Researcher: The target is the sporulation protein YqfC from an unclassified Lachnospiraceae bacterium, possibly just one domain of it. Its sequence is: MRERITDQLQLPTDIMLGAAILTLSDNRILKVENVQGILGCDEKQIRIMTKHFRITIYGTALMVVSYSRDEVLIKGMIDELHYTSREDGA
The starting binder is a 92-residue minibinder: DFIEFDQDASMDELIAELKELLDEAKNSGGGEKFRKAFVRFKHFVFLVAFHAVKNDIPLSEEQRKVLELAKDYLKEIGDEEIYQAVKDFLDN

Backbone model:
């Protein structure tokens, strides 16, 4: 009987619990799920806090345009997504 | 300019800052000064609403009145998308 090779690949469950999920539509719409907070924003950058990382969205004409409890929707011209450690330098 | 959002600020402090930004936009006169002040105001009102929803923070009557003023101003200027976001927050 041939075994399925994919059955044995597991990511550590505790790493993935509450991880931020980013869904980018072209470079115009970004949805971020599992957001812990918005640290700041202007038209050129939006900085958010997630469980594992601070994520900075760089671009032009950026605006947060909708939300739910754990999710934000960002519109604009998105140039870069930059991940940094939450505890960087601490 | 970049708005840093203080996650530890009280709702009274956040609403007071929102009122200042609203007044700055209304009193900017026009042109680039207005555009910059209005963008700052828009970002901040959204951040306040998101913060309140995220943390289940109820609004006092006075706090709600300031957000109603912000909502009415957004409608006056014709910023329909952010107007709807603030209206939806206040209606829930």
């Amino acid at each position: 009987m041939r075994e399925r090779i994919t059955d044995q690949l597991q990511l550590p469950t505790d790493i993935m619990l509450g991880a931020a999920i980013l869904t980018l539509s072209d470079n115009r719409i970004l949805k971020v799920e599992n957001v812990q907070g918005i640290l700041g924003c202007d038209e050129k950058q939006i900085r958010i806090m997630t469980k594992h990382f601070r994520i900075t969205i760089y671009g032009t004409a950026l605006m947060v345009v909708s939300y739910s409890r754990d999710e934000v929707l960002i519109k604009g011209m998105i140039d870069e997504l930059h991940y940094t450690s939450r505890e960087d330098g601490a | 300019d970049f708005i840093e959002f203080d996650q530890d600020a009280s709702m009274d402090e956040l609403i007071a800052e929102l009122k200042e930004l609203l007044d700055e936009a209304k009193n900017s006169g026009g042109g680039e000064k207005f555009r910059k002040a209005f963008v700052r105001f828009k970002h901040f009102v959204f951040l306040v609403a998101f913060h309140a929803v995220k943390n289940d923070i109820p609004l006092s009557e006075e706090q709600r009145k300031v957000l109603e003023l912000a909502k009415d101003y957004l409608k006056e200027i014709g910023d329909e998308e952010i107007y709807q976001a603030v209206k939806d927050f206040l209606d829930n």
How does it sit on the target?

Modeller: Mostly through its second helix and the loop at its start. In that loop, the backbones of binder Ile3 and Phe5 pair with the backbones of target Cys41 and Leu39, while Phe2 lies against Gly40, Cys41, Asp42, Gln45 and Arg47. On helix 2, Phe46 and Phe50 cover a greasy area around target Tyr67, and His43 and Lys42 meet Met63. Arg35 forms a salt bridge with target Glu43, and Asp56 forms one with target Arg69. All of this is modelled, and so is every verdict on binding: the labels say how good an interface is predicted to be, with no experiment behind them.

Researcher: Then the first edit is aspartate in place of Glu61, on helix 3. What happens?

Modeller: The modelled interaction is essentially unchanged, so the starting design remains the parent. Glu61 has no steady contact with the target, and neither does Asp61. Both carry a negative charge and differ only in length, which probably matters little this far from the interface.

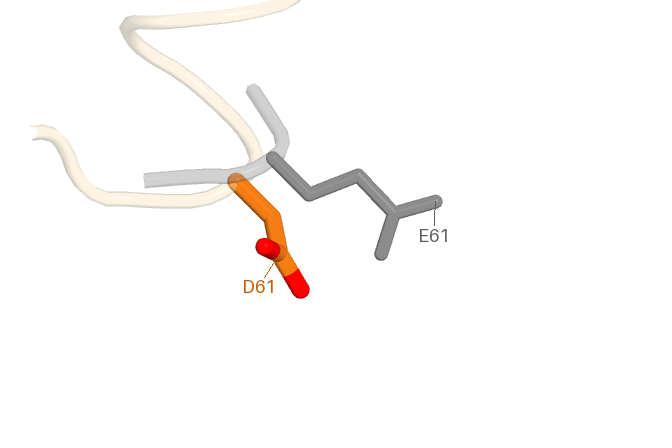
Close-up of aspartate in place of Glu61, with the old side chain in gray and the new one in orange; no target residue is close enough to be drawn. Each close-up shows one of several predicted models, with close polar atoms joined by dashes; the text goes by what most predictions agree on, which may be fewer bonds.

Researcher: Next, arginine in place of Lys54, near the end of helix 2. The lysine side chain hydrogen-bonds to the backbones of target Val35 and Arg69 and lies against Gln36.

Modeller: Computed binding holds level, and the parent stays as it was. Arg54 gives up those hydrogen bonds and puts its positive charge near that of target Arg69, while Phe50 gains contact with Gly37. Arginine keeps lysine's charge and long reach, which may be why the swap is tolerated.

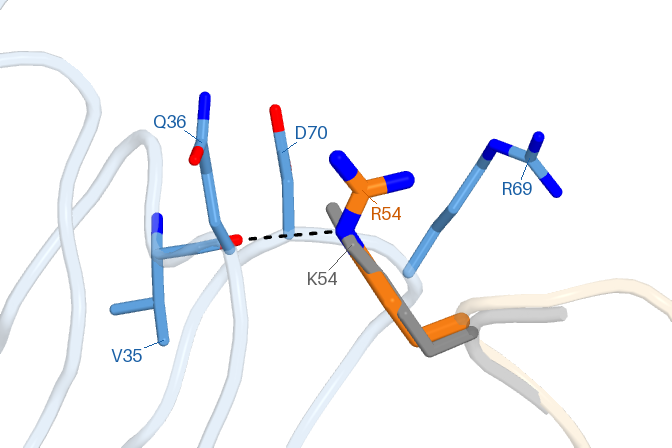
Close-up of arginine in place of Lys54, with target residues Val35, Gln36, Arg69 and Asp70.

Researcher: The following round combines three edits: leucine in place of Phe2, serine in place of His43 and phenylalanine in place of Val53. Val53 sits on helix 2 against target Tyr67.

Modeller: The modelled interface deteriorates, and the parent is kept. None of the three new side chains is placed with confidence. What is at stake is Phe2's broad contact around Cys41 and Asp42, His43's hydrogen bond to the backbone of target Leu62, and Val53's packing on Tyr67. Leucine and serine are smaller than the residues they replace, so lost contact may contribute, but the round cannot say which edit does the harm.

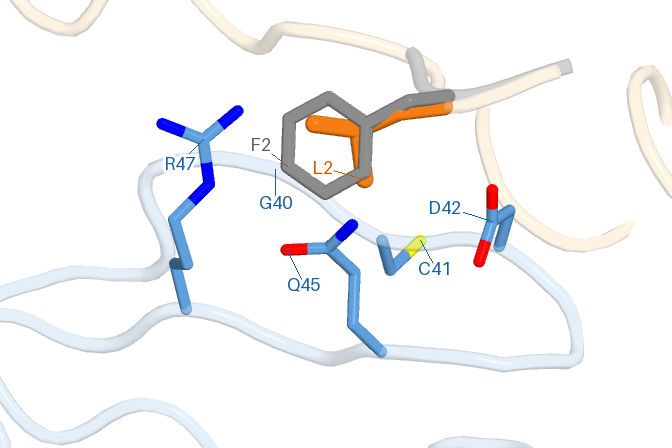
Close-up of leucine in place of Phe2, with target residues Gly40, Cys41, Asp42, Gln45 and Arg47.

Researcher: Now a single edit: lysine in place of Phe50, on helix 2. The phenylalanine rests on target Ile38, Tyr67 and Val72.

Modeller: The predicted effect is strongly negative, so the parent does not change. The model finds no settled position for Lys50. A likely reason is that a charged side chain is a poor replacement for an aromatic ring on such a greasy patch.

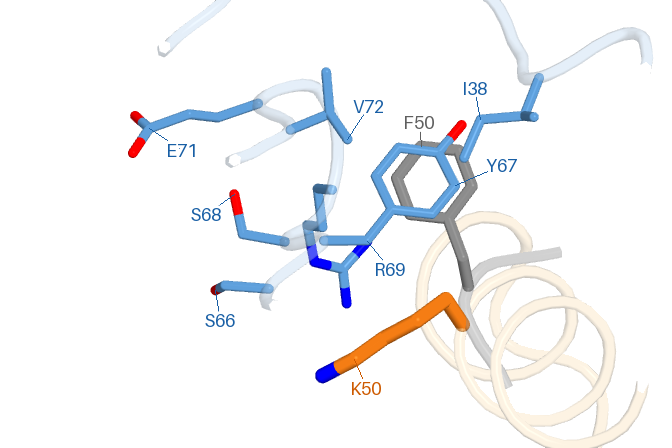
Close-up of lysine in place of Phe50, with target residues Ile38, Ser66, Tyr67, Ser68, Arg69, Glu71 and Val72.

Researcher: Another combination: asparagine in place of Arg35, asparagine in place of Asp56, and aspartate in place of Phe89. The first two residues hold the salt bridges; Phe89, on helix 4, only grazes target Tyr67.

Modeller: This set is predicted to diminish binding, and the parent stands. Asparagine is neutral, so neither salt bridge, to target Glu43 or to target Arg69, can survive. That loss is a reasonable suspect, but Asp89 also puts a charge where an aromatic ring was, and the three effects cannot be separated.

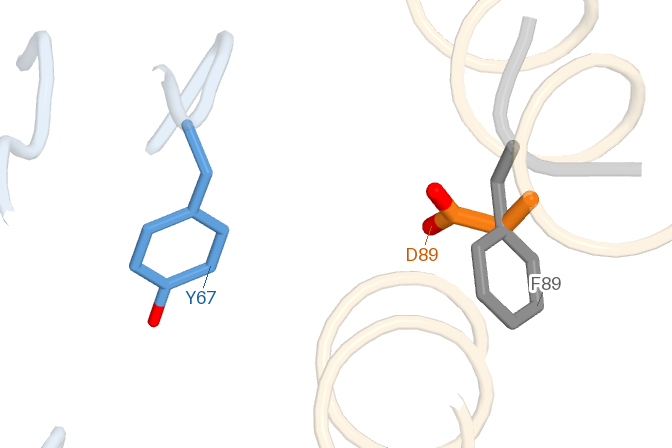
Close-up of aspartate in place of Phe89, with target residue Tyr67.

Researcher: Back to position 50, with leucine in place of Phe50. This one stays greasy.

Modeller: Computed binding still goes down, though less drastically than with lysine, and the parent is retained. Leu50 is not placed reliably against Ile38, Tyr67 and Val72. Leucine is smaller and lacks the ring, so being greasy is apparently not enough here.

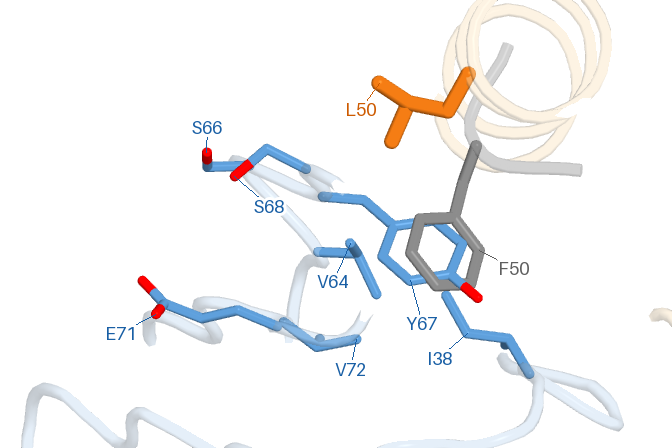
Close-up of leucine in place of Phe50, with target residues Ile38, Val64, Ser66, Tyr67, Ser68, Glu71 and Val72.

Researcher: On helix 4, valine in place of Ala85. The alanine is only marginally in touch with target Tyr67.

Modeller: The modelled interface improves, and the design with Val85 becomes the parent. Val85 now rests firmly on Tyr67. The larger greasy side chain probably covers more of the tyrosine than alanine's single methyl group can.

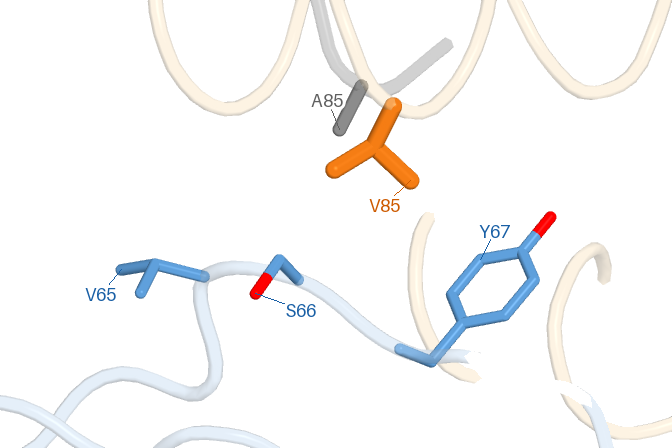
Close-up of valine in place of Ala85, with target residues Val65, Ser66 and Tyr67.

Researcher: On that parent, three edits on helix 2 together: tryptophan in place of His43, valine in place of Ala49 and isoleucine in place of Phe50. Ala49 has only slight contact with target Tyr67.

Modeller: The modelled interaction gets much weaker, so the Val85 design remains the parent. None of the new side chains has a dependable position. Isoleucine, like leucine, lacks the ring of Phe50, which may be part of the problem. Tryptophan's bulk at 43 could be another part, and the round does not isolate either.

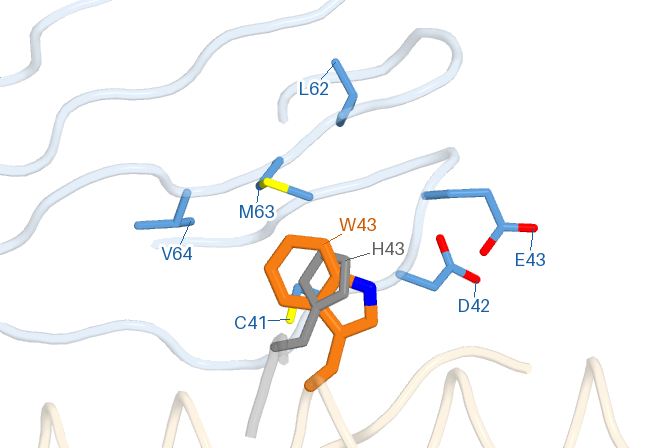
Close-up of tryptophan in place of His43, with target residues Cys41, Asp42, Glu43, Leu62, Met63 and Val64.

Researcher: Position 49 alone, then: phenylalanine in place of Ala49.

Modeller: This edit is predicted to boost binding by a large margin, and it joins Val85 in the new parent. Phe49 packs on target Tyr67, where alanine hardly reached. Phe50 also gains Gly37 and Asp70. There is a price on helix 4, where Glu81 loses its salt bridge with target Lys75 and its contact with Val65, and Ile82 loses Met63. The added aromatic surface against Tyr67 seems to outweigh that.

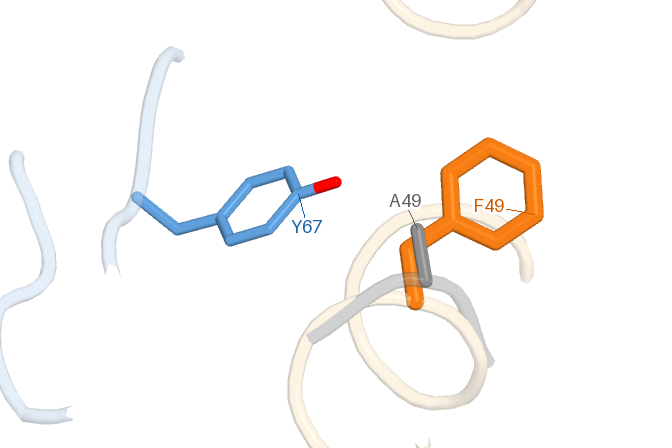
Close-up of phenylalanine in place of Ala49, with target residue Tyr67.

Researcher: Here is His43 by itself, with phenylalanine in its place.

Modeller: The predicted effect is negative, and the parent keeps its histidine. Phe43 still lies on Cys41, Asp42 and Met63 and even adds Glu43, but its side chain cannot hydrogen-bond to the backbone of target Leu62 as histidine does. That missing bond is a plausible cause. The neighbours shift too: Phe50 loses Tyr67 and Asp70, while Phe46 trades Val65 for Ile38.

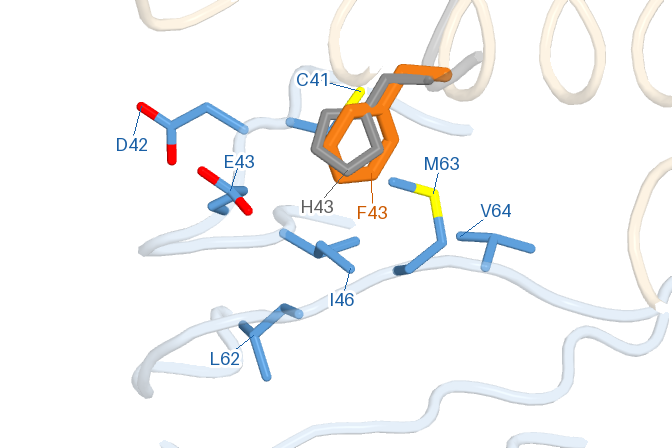
Close-up of phenylalanine in place of His43, with target residues Cys41, Asp42, Glu43, Ile46, Leu62, Met63 and Val64.

Researcher: Leucine in place of Phe50 comes up again, now on the parent with Phe49 and Val85. Does the new setting change the answer?

Modeller: It makes the answer harsher: computed binding drops sharply, and the parent is unchanged. Phe50 now touches Val35, Gly37, Ile38, Tyr67, Asp70 and Val72, and Leu50 again has no trustworthy placement. With more contacts resting on the ring, a smaller side chain probably has more to lose.

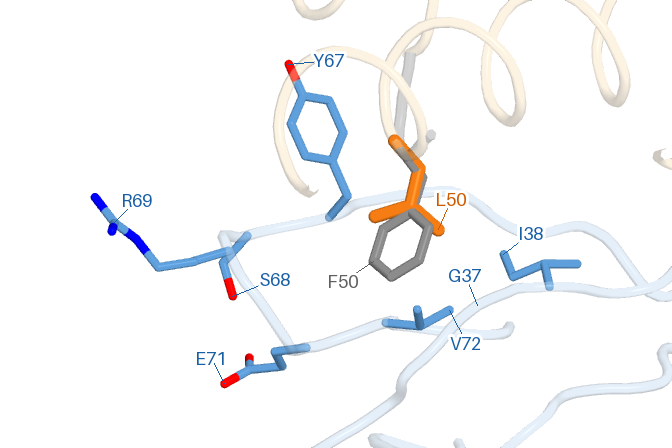
Close-up of leucine in place of Phe50 on the later parent, with target residues Gly37, Ile38, Tyr67, Ser68, Arg69, Glu71 and Val72.

Researcher: Isoleucine in place of Lys42, on helix 2, where the lysine lies along target Met63?

Modeller: The modelled interface deteriorates badly, so Lys42 stays in the parent. Ile42 keeps the contact with Met63, so that contact does not explain the result. Phe50 loses Tyr67 and Asp70, which may be part of the cost, but how an edit at 42 brings that about is unclear.

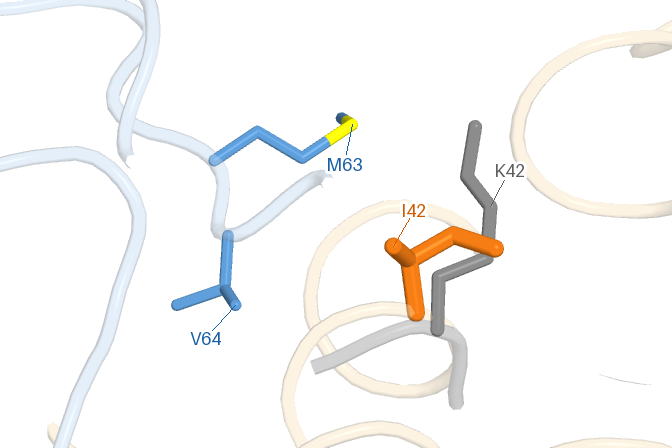
Close-up of isoleucine in place of Lys42, with target residues Met63 and Val64.

Researcher: Tyrosine in place of Phe50 keeps the ring and adds only a hydroxyl group. Is that close enough?

Modeller: No, the predicted effect is again heavily negative, and the parent is unaltered. Tyr50 is not confidently positioned. The likeliest culprit is the hydroxyl, a polar group that may fit poorly where the plain ring sits against Ile38 and Val72.

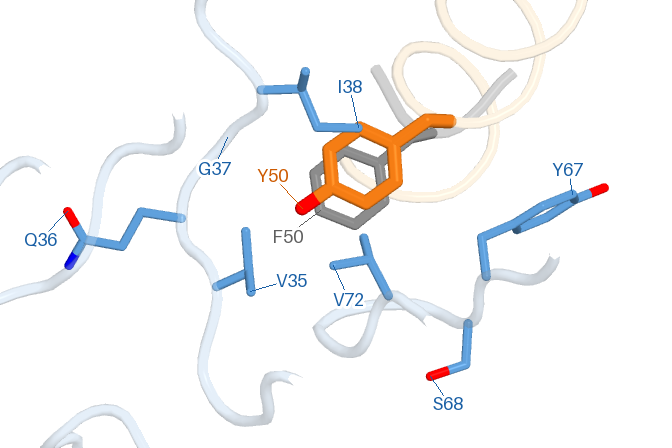
Close-up of tyrosine in place of Phe50, with target residues Val35, Gln36, Gly37, Ile38, Tyr67, Ser68 and Val72.

Researcher: Three edits at once: arginine in place of Glu4, isoleucine in place of Phe5 and arginine in place of Phe49.

Modeller: Together they are predicted to diminish binding greatly, and the parent carries on. Arg4 grazes Leu39 and Gly40 much as Glu4 does. With Ile5, the backbone pairing to target Leu39 is gone, and so is the hydrogen bond from Gln7's side chain to the backbone of Ile38. Arg49 still packs on Tyr67 and even hydrogen-bonds to it. The weakened loop pairing may matter, but no single edit can be blamed.

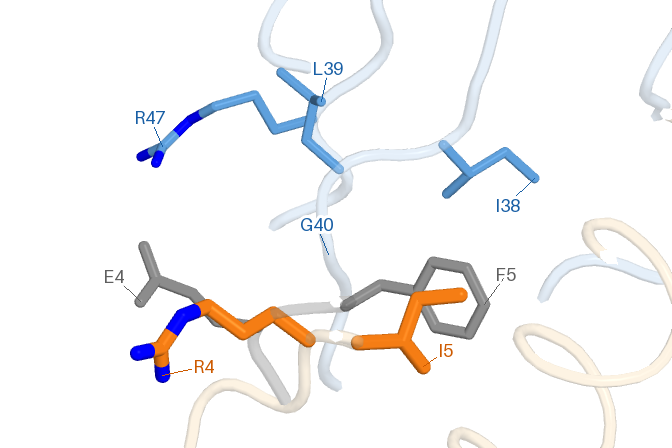
Close-up of isoleucine in place of Phe5 and arginine in place of Glu4, with target residues Ile38, Leu39, Gly40 and Arg47.

Researcher: What about leucine in place of Phe46, on helix 2? The phenylalanine covers target Val64, Val65 and Tyr67.

Modeller: The modelled interaction gets far weaker, and the parent keeps Phe46. Leu46 touches the same three residues, so the contacts alone do not account for the fall. Leucine is smaller and has no ring, so it may simply fill the space less well.

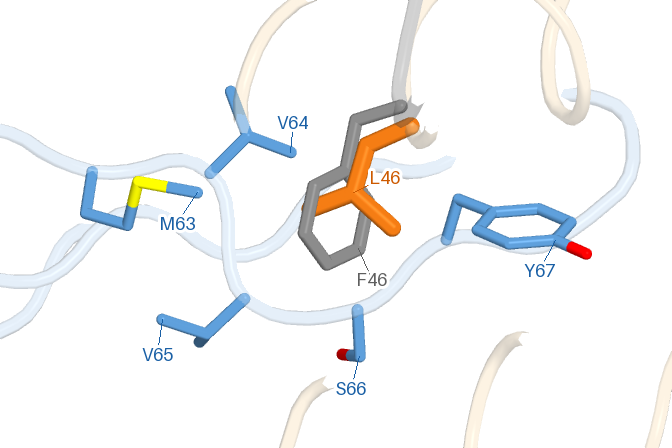
Close-up of leucine in place of Phe46, with target residues Met63, Val64, Val65, Ser66 and Tyr67.

Researcher: And the larger choice, tryptophan in place of Phe46?

Modeller: Computed binding goes down steeply here as well, leaving the parent as it is. Trp46 keeps the old contacts, adds Ser66 and hydrogen-bonds to the backbone of target Val64, yet Phe50 loses Asp70. Tryptophan is probably too bulky for this spot, just as leucine seems too small.

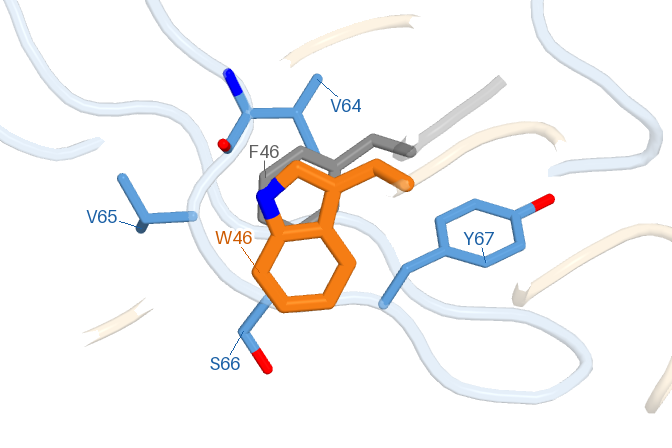
Close-up of tryptophan in place of Phe46, with target residues Val64, Val65, Ser66 and Tyr67.

Researcher: Position 54 returns, with tyrosine in place of Lys54.

Modeller: The predicted effect is strongly negative, and Lys54 remains in the parent. Tyr54 still packs on Gln36, picks up Asp70 and keeps its own backbone's hydrogen bond to Arg69. It loses the side-chain bonds to the backbones of Val35 and Arg69, but arginine lost those earlier without penalty. The missing positive charge is therefore the better guess.

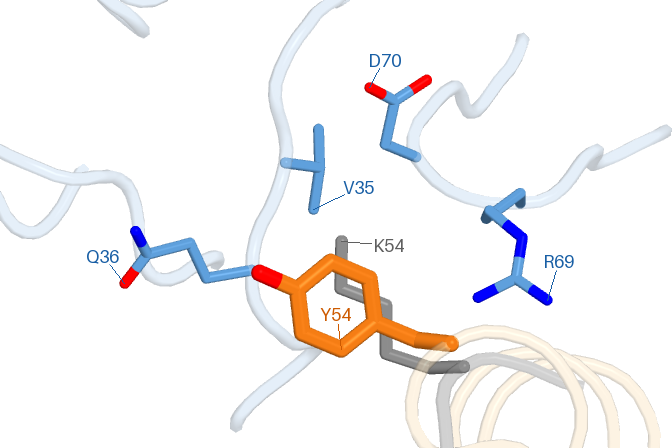
Close-up of tyrosine in place of Lys54, with target residues Val35, Gln36, Arg69 and Asp70.

Researcher: Now a joint round: asparagine in place of Asp8, alanine in place of Val53 and arginine in place of Lys54. Asp8 is in the first loop, without steady target contact.

Modeller: The modelled interface improves, and all three edits enter the parent. Asn8 is as detached as Asp8. Ala53 keeps Tyr67 and its backbone hydrogen bond to Arg69 but no longer packs on Arg69. Arg54 makes only light contact, while Phe50 gains Ser68. The smaller alanine may give its surroundings more room, but the gain belongs to the set and cannot be assigned to one edit.

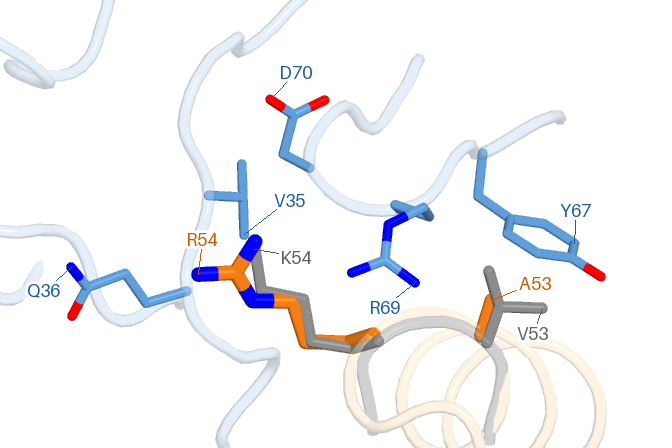
Close-up of arginine in place of Lys54 and alanine in place of Val53, with target residues Val35, Gln36, Tyr67, Arg69 and Asp70.

Researcher: Phe2 on its own, then, with alanine in its place?

Modeller: This is predicted to diminish binding severely, so the parent keeps Phe2. Ala2 holds on to Asp42 but loses Gly40, Cys41, Gln45 and Arg47, and Phe50 loses Ser68 and Arg69. Alanine is probably too small to cover what the ring covers.

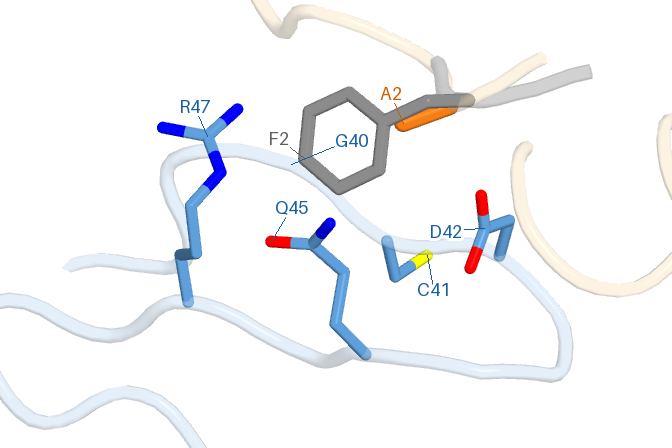
Close-up of alanine in place of Phe2, with target residues Gly40, Cys41, Asp42, Gln45 and Arg47.

Researcher: Which design ends up best?

Modeller: The last parent, which carries Asn8, Phe49, Ala53, Arg54 and Val85. Its computed binding is far better than the starting design's.
Final sequence: DFIEFDQNASMDELIAELKELLDEAKNSGGGEKFRKAFVRFKHFVFLVFFHAARNDIPLSEEQRKVLELAKDYLKEIGDEEIYQVVKDFLDN

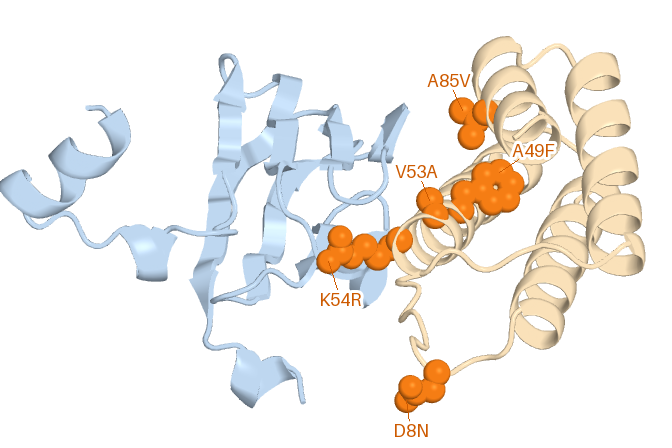
The whole final complex, with the target in pale blue, the binder in pale orange and the side chains that differ from the start as orange spheres.

Researcher: So what does this target want from a binder?

Modeller: The predictions favor aromatic side chains on helix 2 around target Tyr67. Position 50 wants phenylalanine itself: lysine, leucine and tyrosine each fail there alone. Position 46 also favors phenylalanine over both leucine and tryptophan. At 49, phenylalanine clearly beats alanine, and valine at 85 helps more modestly, though in the final model it no longer holds a steady contact of its own.

At the edge, Phe2 should stay large and aromatic, since alanine costs a lot. His43 is worth keeping for its hydrogen bond to the backbone of Leu62, and Lys42 for reasons the contacts leave open. Position 54 seems to want a positive charge, as arginine is tolerated where tyrosine is not.

Other advice is more tentative. The salt bridges from Arg35 and Asp56, and the pairing of the first loop with the target strand, look worth preserving, but they are disturbed only in combined rounds. Alanine at 53 is likewise supported only as part of a set. What the predictions most clearly warn against is shrinking the key rings or putting a charge or hydroxyl at position 50.